# Editing a minibinder against TsaE

The target is the tRNA threonylcarbamoyladenosine biosynthesis protein TsaE, from Actinomycetes.

Target sequence: MPRSTGCWSGRARSNRKGASRNRRWWVAERQERVLPTVEDTEALGRELAAGLRAGDLVVLDGPLGAGKTALTRGIAAGLGVQGRVSSPTFIIARQHRAGQRDGADPVPLVHVDAYRLSGDLDELDALDLDTDLNQAVVVVEWGRGVVEHLTDRHLRVLLSREPDSEVRTAVWEWVD

Starting minibinder sequence: QPKRPFLKIPIPANMSDEEAVNYVVSQMEKNRTIPSGMSKEELIKILRKFLKEDGPSTIKVKNL

Backbone model:
């Protein structure tokens, strides 16, 4: 079932302000989870992957060490893509070939680390992410405020951590 | 024509892990895209972990 339209009761713009005050049990509900271990972060990534398809943009936000790459690793595993996932900051973008995916069409993953990007529109255009979105799932670490204009909707994930704790928290929602 | 902000390095599927590392290092040296302050030895070490076990098919690095 597509999550971008039918879940909104059809009136995304006019209903959002007046009639949809209680829409949290409806559609695009903001969700939250406590992630005690890195394995929990990876498991959330596998869970999120089940709803992803070519054209989907995932925007990861959160401080250094909050688990963005671990979540990406989980997404990659859930999509069944090939290759190990890591994020050395000097590698801006990388593509993982599609592999076997239970119950869904194979799809490649483009993994972007926007930490070193200036936010310049010419720089973003040169990265060609709109082309990647035609055929892949695109996950962008450090992507808040940088890439959201590329699609009509995206999955936003905010990861956070407490100082001196291994425990992370994720908050996520689809944004149309 | 203006210099492109990224170097795109397609990685041939038929390379061993070590061949892929050497290939990427060579492309980055030729195009002067090795990060400032990073030795070739450090780059090789990072790329060995990154490209291990059928790594990504294409990478993009910032042109410096």
């Amino acid at each position: 079932m597509p999550r971008s339209t039918g879940c909104w009761s059809g009136r995304a713009r006019s209903n959002r302000k007046g009639a949809s005050r209680n829409r949290r049990w409806w559609v695009a509900e903001r969700q939250e989870r406590v992630l005690p271990t890195v394995e929990d972060t990876e498991a959330l990534g596998r869970e999120l992957a089940a709803g992803l398809r070519a054209g989907d943009l995932v925007v990861l936000d959160g401080p250094l060490g909050a688990g963005k790459t671990a979540l990406t690793r989980g997404i990659a595993a859930g999509l069944g893509v090939q290759g190990r996932v890591s994020s050395p900051t000097f590698i801006i973008a990388r593509q993982h070939r599609a592999g076997q995916r239970d119950g869904a069409d194979p799809v490649p993953l483009v993994h972007v680390d926007a930490y070193r990007l200036s936010g310049d529109l010419d720089e973003l255009d040169a990265l060609d992410l709109d082309t990647d979105l035609n055929q892949a799932v695109v996950v962008v670490e450090w992507g808040r405020g940088v890439v959201e204009h590329l699609t009509d909707r995206h999955l936003r994930v905010l990861l956070s951590r407490e100082p001196d704790s291994e425990v992370r928290t994720a908050v996520w929602e689809w944004v149309d | 024509q203006p210099k492109r902000p990224f170097l795109k390095i397609p990685i041939p599927a038929n390379m061993s892990d070590e061949e892929a590392v050497n290939y990427v290092v060579s492309q980055m040296e030729k195009n002067r895209t090795i990060p400032s302050g990073m030795s070739k030895e450090e780059l090789i070490k990072i790329l060995r972990k990154f490209l291990k076990e059928d790594g990504p098919s294409t990478i993009k690095v910032k042109n410096l």

Every structure and every effect on binding described here comes from computation, and none from an experiment.

1. Suppose the binder's Pro35 is changed to Met. What happens to binding? It is predicted to weaken, so proline stays. This loop residue rests against the target's Phe90. Methionine keeps that contact and also reaches the target's Arg116, so the contacts alone don't explain the drop. Perhaps the loop benefits from proline's stiffness.

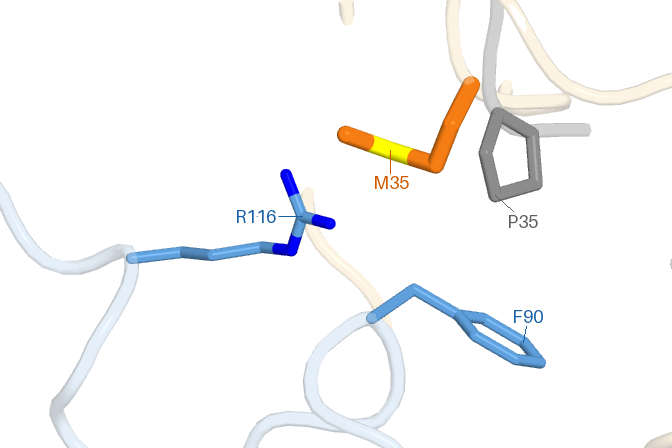
Pro35 to Met beside the target's Phe90 and Arg116, with the old side chain in gray, the new one in orange and target residues in blue. Dashes in these pictures mark polar contacts in a single prediction; a bond that most other predictions lack is treated as absent in the text.

2. How does Thr58 to Glu, in the binder's second strand, change affinity? The predicted affinity stays about the same, and the edit is not kept. Both residues make a backbone-to-backbone hydrogen bond with the target's Gln95. Glutamate's side chain finds no partner, so it seems neither to add nor to remove anything useful.

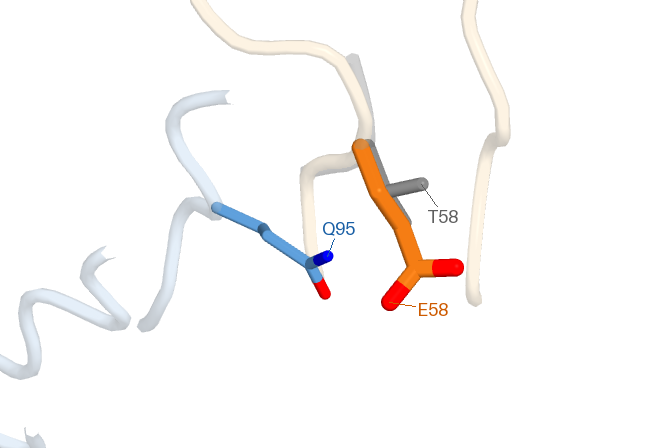
Thr58 to Glu, with the target's Gln95.

3. What does Asp54 to Glu do to target engagement? Computed engagement weakens, and aspartate stays. In the binder's second helix, Asp54 only grazes the target's Gln82 and Gly83. Glutamate keeps the charge and gains a backbone hydrogen bond with that glycine, which doesn't account for a loss. Its extra length may be an awkward fit.

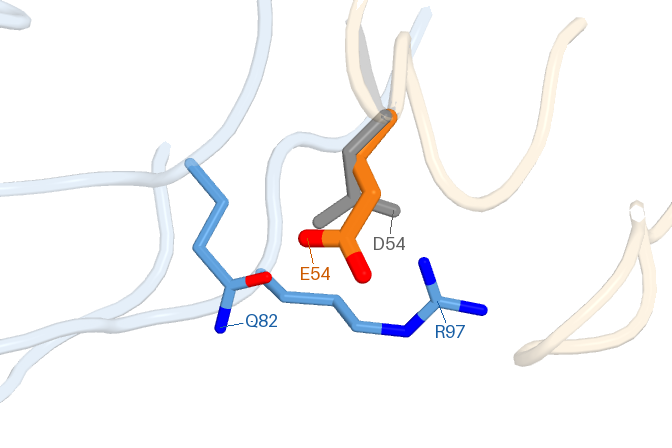
Asp54 to Glu, with the target's Gln82 and Arg97.

4. Suppose Lys60 to Arg is introduced into the binder's second strand. How does binding respond? It is predicted to improve, and this mutant becomes the best design so far. Lysine pairs its backbone with the target's Ile92 and Ala93, leans on Ala93 and hydrogen-bonds to the backbone of Leu127. Arginine keeps all of this, packs against the target's Leu127 and forms a salt bridge with Asp132. Its longer reach and broad, positively charged tip probably let it serve both partners at once.

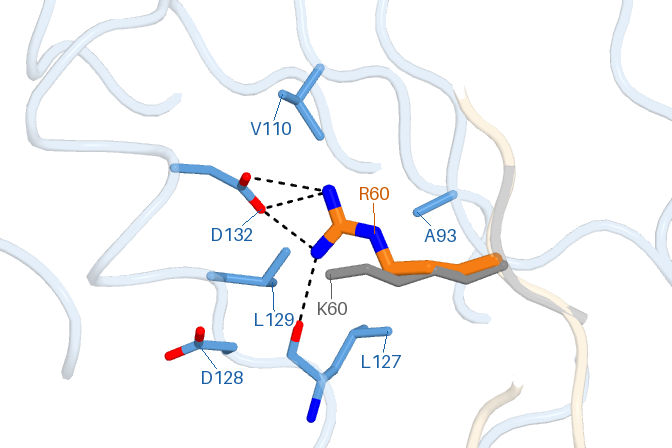
Lys60 to Arg among the target's Ala93, Leu127 and Asp132.

5. With Arg60 now in the binder, how does Asp54 to Leu change affinity? The prediction is lower affinity, so the edit is dropped. In the best design so far, Asp54 has a backbone hydrogen bond with the target's Gly83. Leucine instead settles against the target's Arg94 and His96, while the binder's Pro56 loses touch with both. As glutamate also falls short, a short polar side chain may suit this spot best.

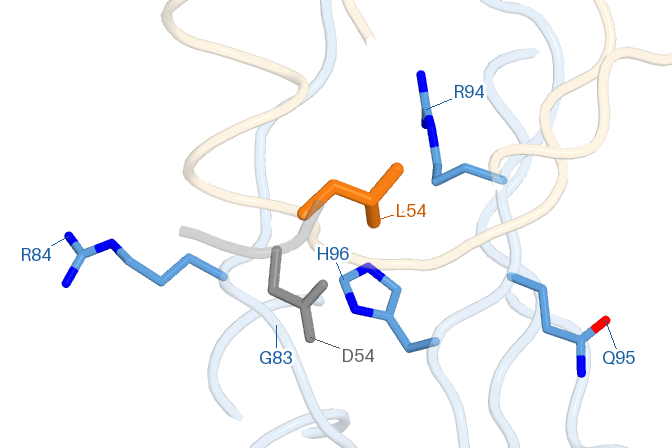
Asp54 to Leu near the target's Gly83, Arg94 and His96, with the old binder laid onto the new pose.

6. What is the consequence of Pro5 to Leu for engagement? Modelled engagement is much weaker, and proline stays. From a binder loop, Pro5 touches Ala126 in a target helix, and leucine touches both that residue and Glu123. Some contacts appear elsewhere, but the binder's Pro56 comes away from the target and its Ser57 loses backbone pairing with the target's Gln95. Proline's ring may help set how the binder sits.

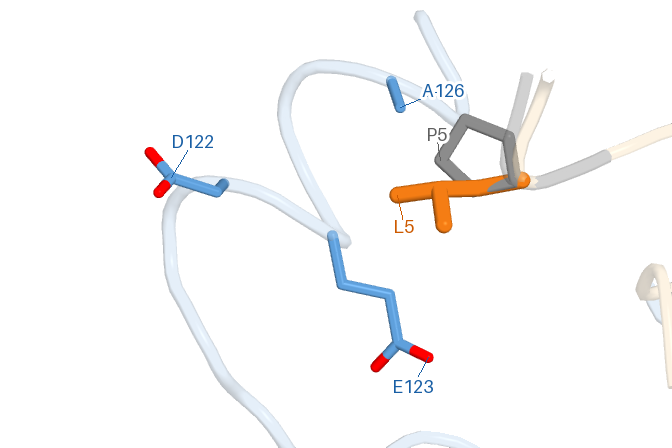
Pro5 to Leu, with the target's Asp122, Glu123 and Ala126.

7. Suppose the binder's Ser57 is changed to Tyr. What happens to binding? It is expected to weaken sharply, so the edit is discarded. Ser57, in the second strand, pairs backbones with the target's Gln95, bonds to that same backbone through its hydroxyl and lies against Arg97. Tyrosine trades all of this for contact with the target's Arg94. The ring is probably too bulky to let the strands meet closely.

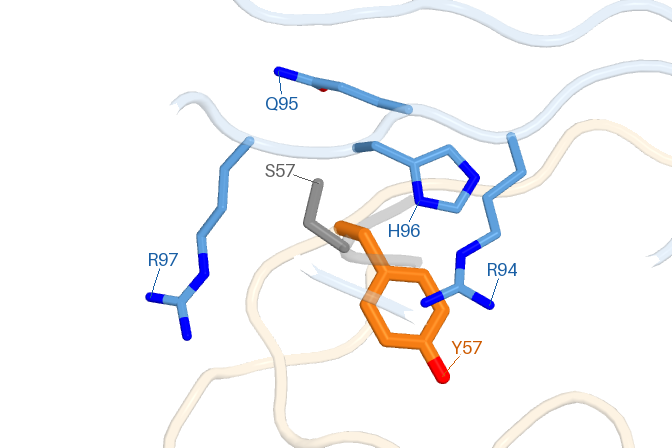
Ser57 to Tyr alongside the target's Arg94, Gln95, His96 and Arg97.

8. How does Ser57 to Asn change affinity? Predicted affinity falls steeply, and serine stays. Asparagine is polar and far smaller than tyrosine, yet it also loses the hydrogen bonds to the target's Gln95 and merely brushes the stretch from Arg94 to Arg97. Polarity alone seems insufficient: serine holds its hydroxyl close to the backbone, a geometry neither replacement offers.

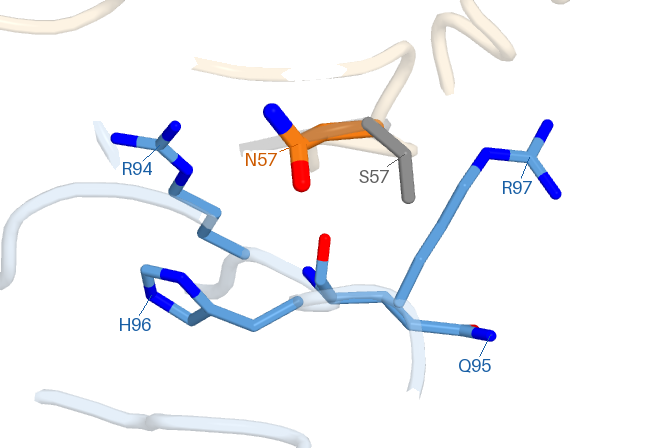
Ser57 to Asn alongside the target's Arg94, Gln95, His96 and Arg97.

9. What does Lys62 to Arg mean for engagement? Little change is predicted, so lysine is retained. In the binder's second strand, Lys62 forms a salt bridge with the target's Glu123, hydrogen-bonds to the backbone of Arg116 and touches Ile92. Arginine gives up the last contact but preserves both polar ones, which suggests that either positive side chain can do the job.

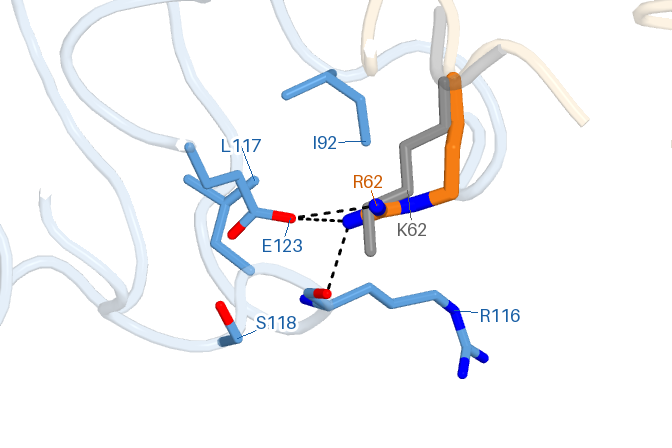
Lys62 to Arg, with the target's Ile92, Arg116 and Glu123.

10. Suppose Ala13 to Trp is made in a binder loop. How does binding fare? It is predicted to be much weaker, and the edit is dropped. Both residues only skim the target's Arg97, although elsewhere the binder's Lys49 loses its hydrogen bond to the target's Arg84. The contacts don't explain so large an effect.

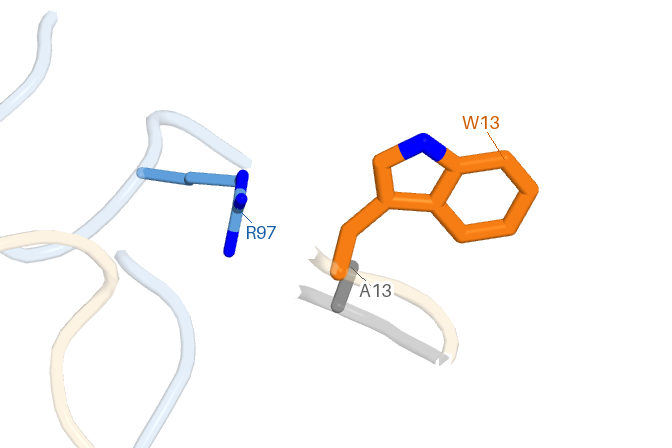
Ala13 to Trp, with the target's Arg97.

11. How does Pro5 to Ala affect the binder's affinity? Computed affinity drops a long way, so proline stays again. Where proline sits snugly against the target's Ala126, alanine hardly reaches it. Since a larger and a smaller side chain both do badly, the likely requirement is proline's own shape and its restraint on the backbone.

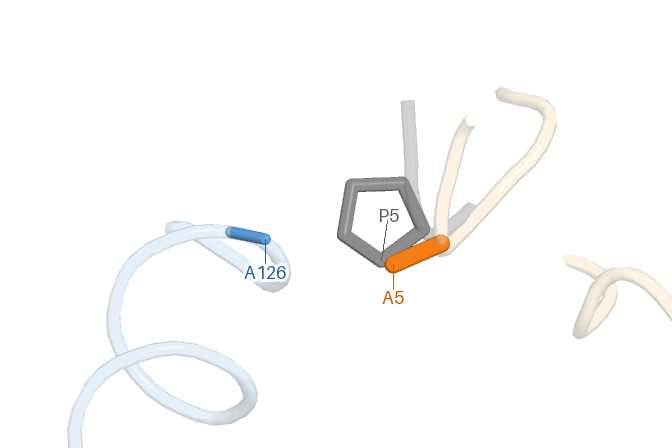
Pro5 to Ala, with the target's Ala126.

12. What follows for engagement from Lys62 to Glu in the binder? Much weaker engagement is predicted, and the edit is rejected. Glutamate forms a salt bridge with the target's Arg116, but loses lysine's links to Glu123, Ile92 and the Arg116 backbone. Elsewhere, the binder's Lys52 ends up near the like-charged target Arg84. With arginine tolerated and glutamate not, a positive charge facing the target's Glu123 appears to matter.

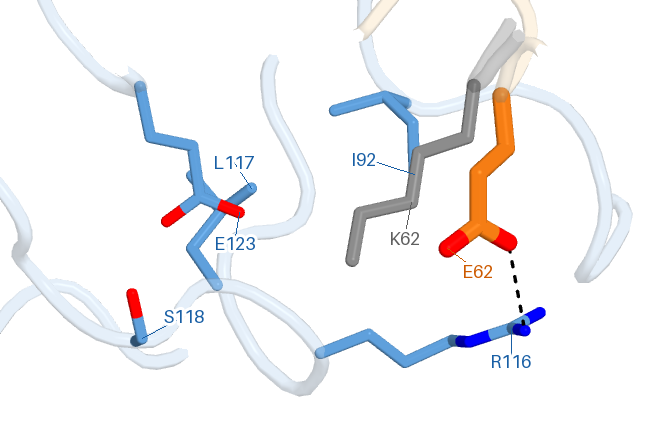
Lys62 to Glu, with the target's Ile92, Arg116 and Glu123.

13. Suppose Phe6 to Val is introduced into the binder's first strand. What happens to binding? It is expected to weaken, so phenylalanine stays. The ring spreads across the target's Ile92, Leu117, Glu123, Ala126 and Leu127, whereas valine reaches only Ala126 and Leu127. Valine is hydrophobic too, but probably too small to cover this mostly nonpolar patch.

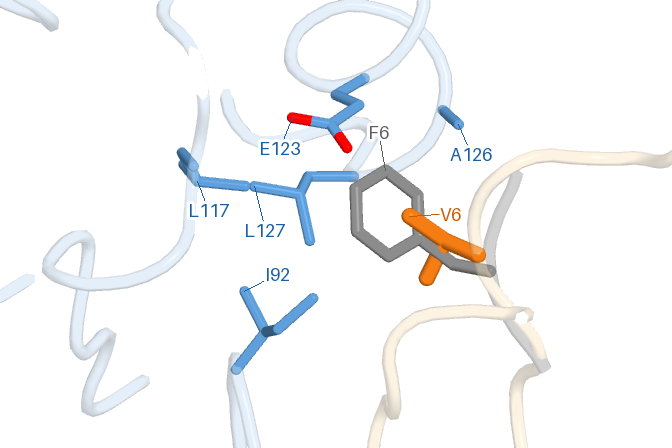
Phe6 to Val among the target's Ile92, Leu117, Glu123, Ala126 and Leu127.

14. How does Lys49 to Tyr, in the binder's second helix, change affinity? Modelled affinity is about the same, and the edit is not carried forward. Lysine uses its backbone to hydrogen-bond with the target's Arg84. Tyrosine also hydrogen-bonds to that arginine and lies against it, apparently exchanging one hold on this target loop for another of similar worth.

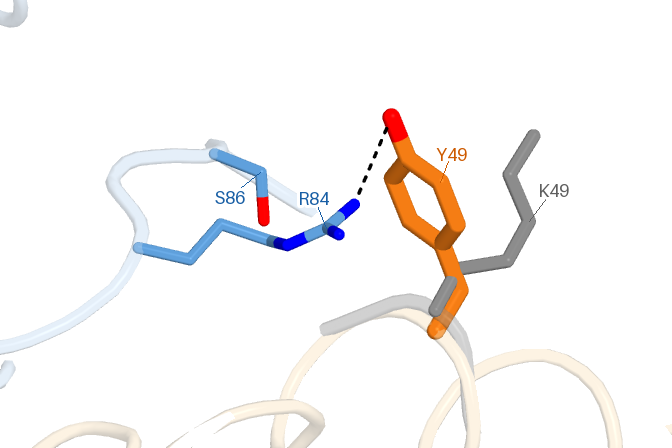
Lys49 to Tyr, with the target's Arg84 and Ser86.

15. What does Arg60 to Leu do to the binder's engagement? Predicted engagement is far weaker, so arginine stays. Leucine preserves the backbone pairing and still packs against the target's Ala93 and Leu127, but it cannot make the salt bridge to Asp132 or the hydrogen bond to the Leu127 backbone. The binder's Ser57 also loses its pairing with the target's Gln95. Packing alone seems a poor substitute for a long, positive side chain.

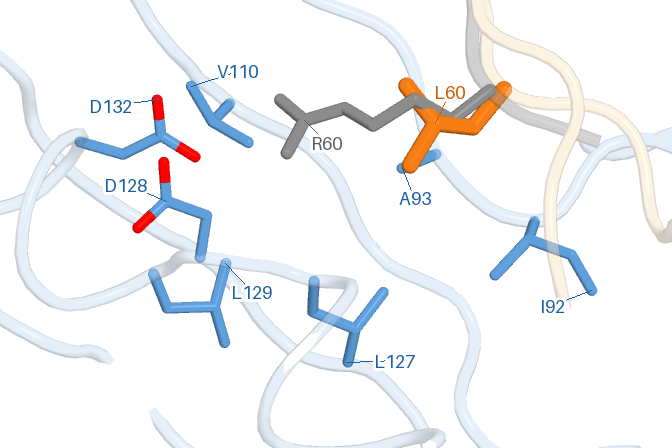
Arg60 to Leu among the target's Ile92, Ala93, Leu127 and Asp132.

16. Suppose the binder's Thr58 is changed to Tyr. How does binding respond? It is predicted to improve, making this mutant, which also carries Arg60, the best design so far. Tyrosine keeps threonine's backbone bond with the target's Gln95, lays its ring against Arg94 and Gln95, and hydrogen-bonds to Asp132. Several contacts shift elsewhere too. The gain plausibly comes from a broad ring tipped with a hydroxyl, which threonine and glutamate both lack.

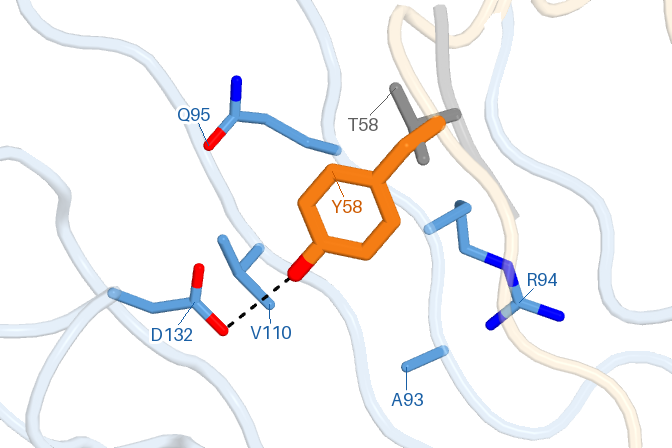
Thr58 to Tyr, with the target's Arg94, Gln95 and Asp132.

17. How does Phe50 to Met, in the binder's second helix, change affinity? Predicted affinity goes down, and phenylalanine stays. Its ring contacts the target's Pro88, Ile91 and Arg94. Methionine holds on to Pro88 and Ile91 but loses Arg94, as does the binder's Pro56. A flat aromatic face probably suits that arginine better than a thin, flexible chain.

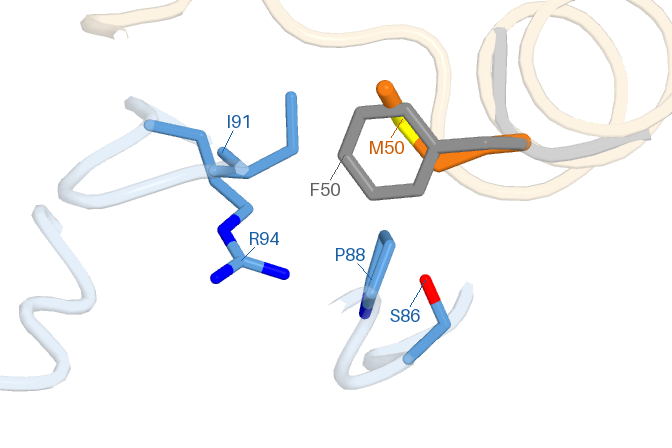
Phe50 to Met, with the target's Pro88, Ile91 and Arg94.

The best design overall combines Lys60 to Arg with Thr58 to Tyr. It is predicted to bind far better than the starting design, and its interface is modelled with confidence.

Final sequence: QPKRPFLKIPIPANMSDEEAVNYVVSQMEKNRTIPSGMSKEELIKILRKFLKEDGPSYIRVKNL

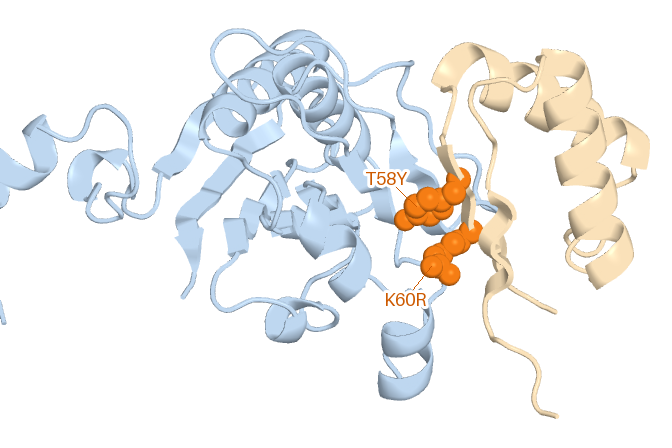
The final complex, with the target in pale blue, the binder in pale orange and the side chains from Thr58 to Tyr and Lys60 to Arg as orange spheres.

The predictions favor a binder whose second strand pairs with the target's backbone at Ile92, Ala93 and Gln95. Along that binder strand, they prefer a compact serine at 57, tyrosine at 58, arginine at 60, and lysine or arginine at 62, facing the target's Glu123. Both retained edits reach the target's Asp132 when introduced. In the final model, however, the binder's Tyr58 bonds to it and the Arg60 salt bridge is absent, so those contacts should not be assumed to add up.

Around the strand, the predictions favor aromatic rings at binder positions 6 and 50, proline at 5 and 35, and aspartate at 54. The binder's Met28, Pro35, Met38, Leu43, Ile46 and Leu47 also form a hydrophobic cluster around the target's Phe90, though only Pro35 is tested here. The binder edits to avoid, on these predictions, are enlarging Ser57 or Asp54, removing the positive charge at 60 or reversing it at 62, giving up either ring or either proline, and placing tryptophan at 13.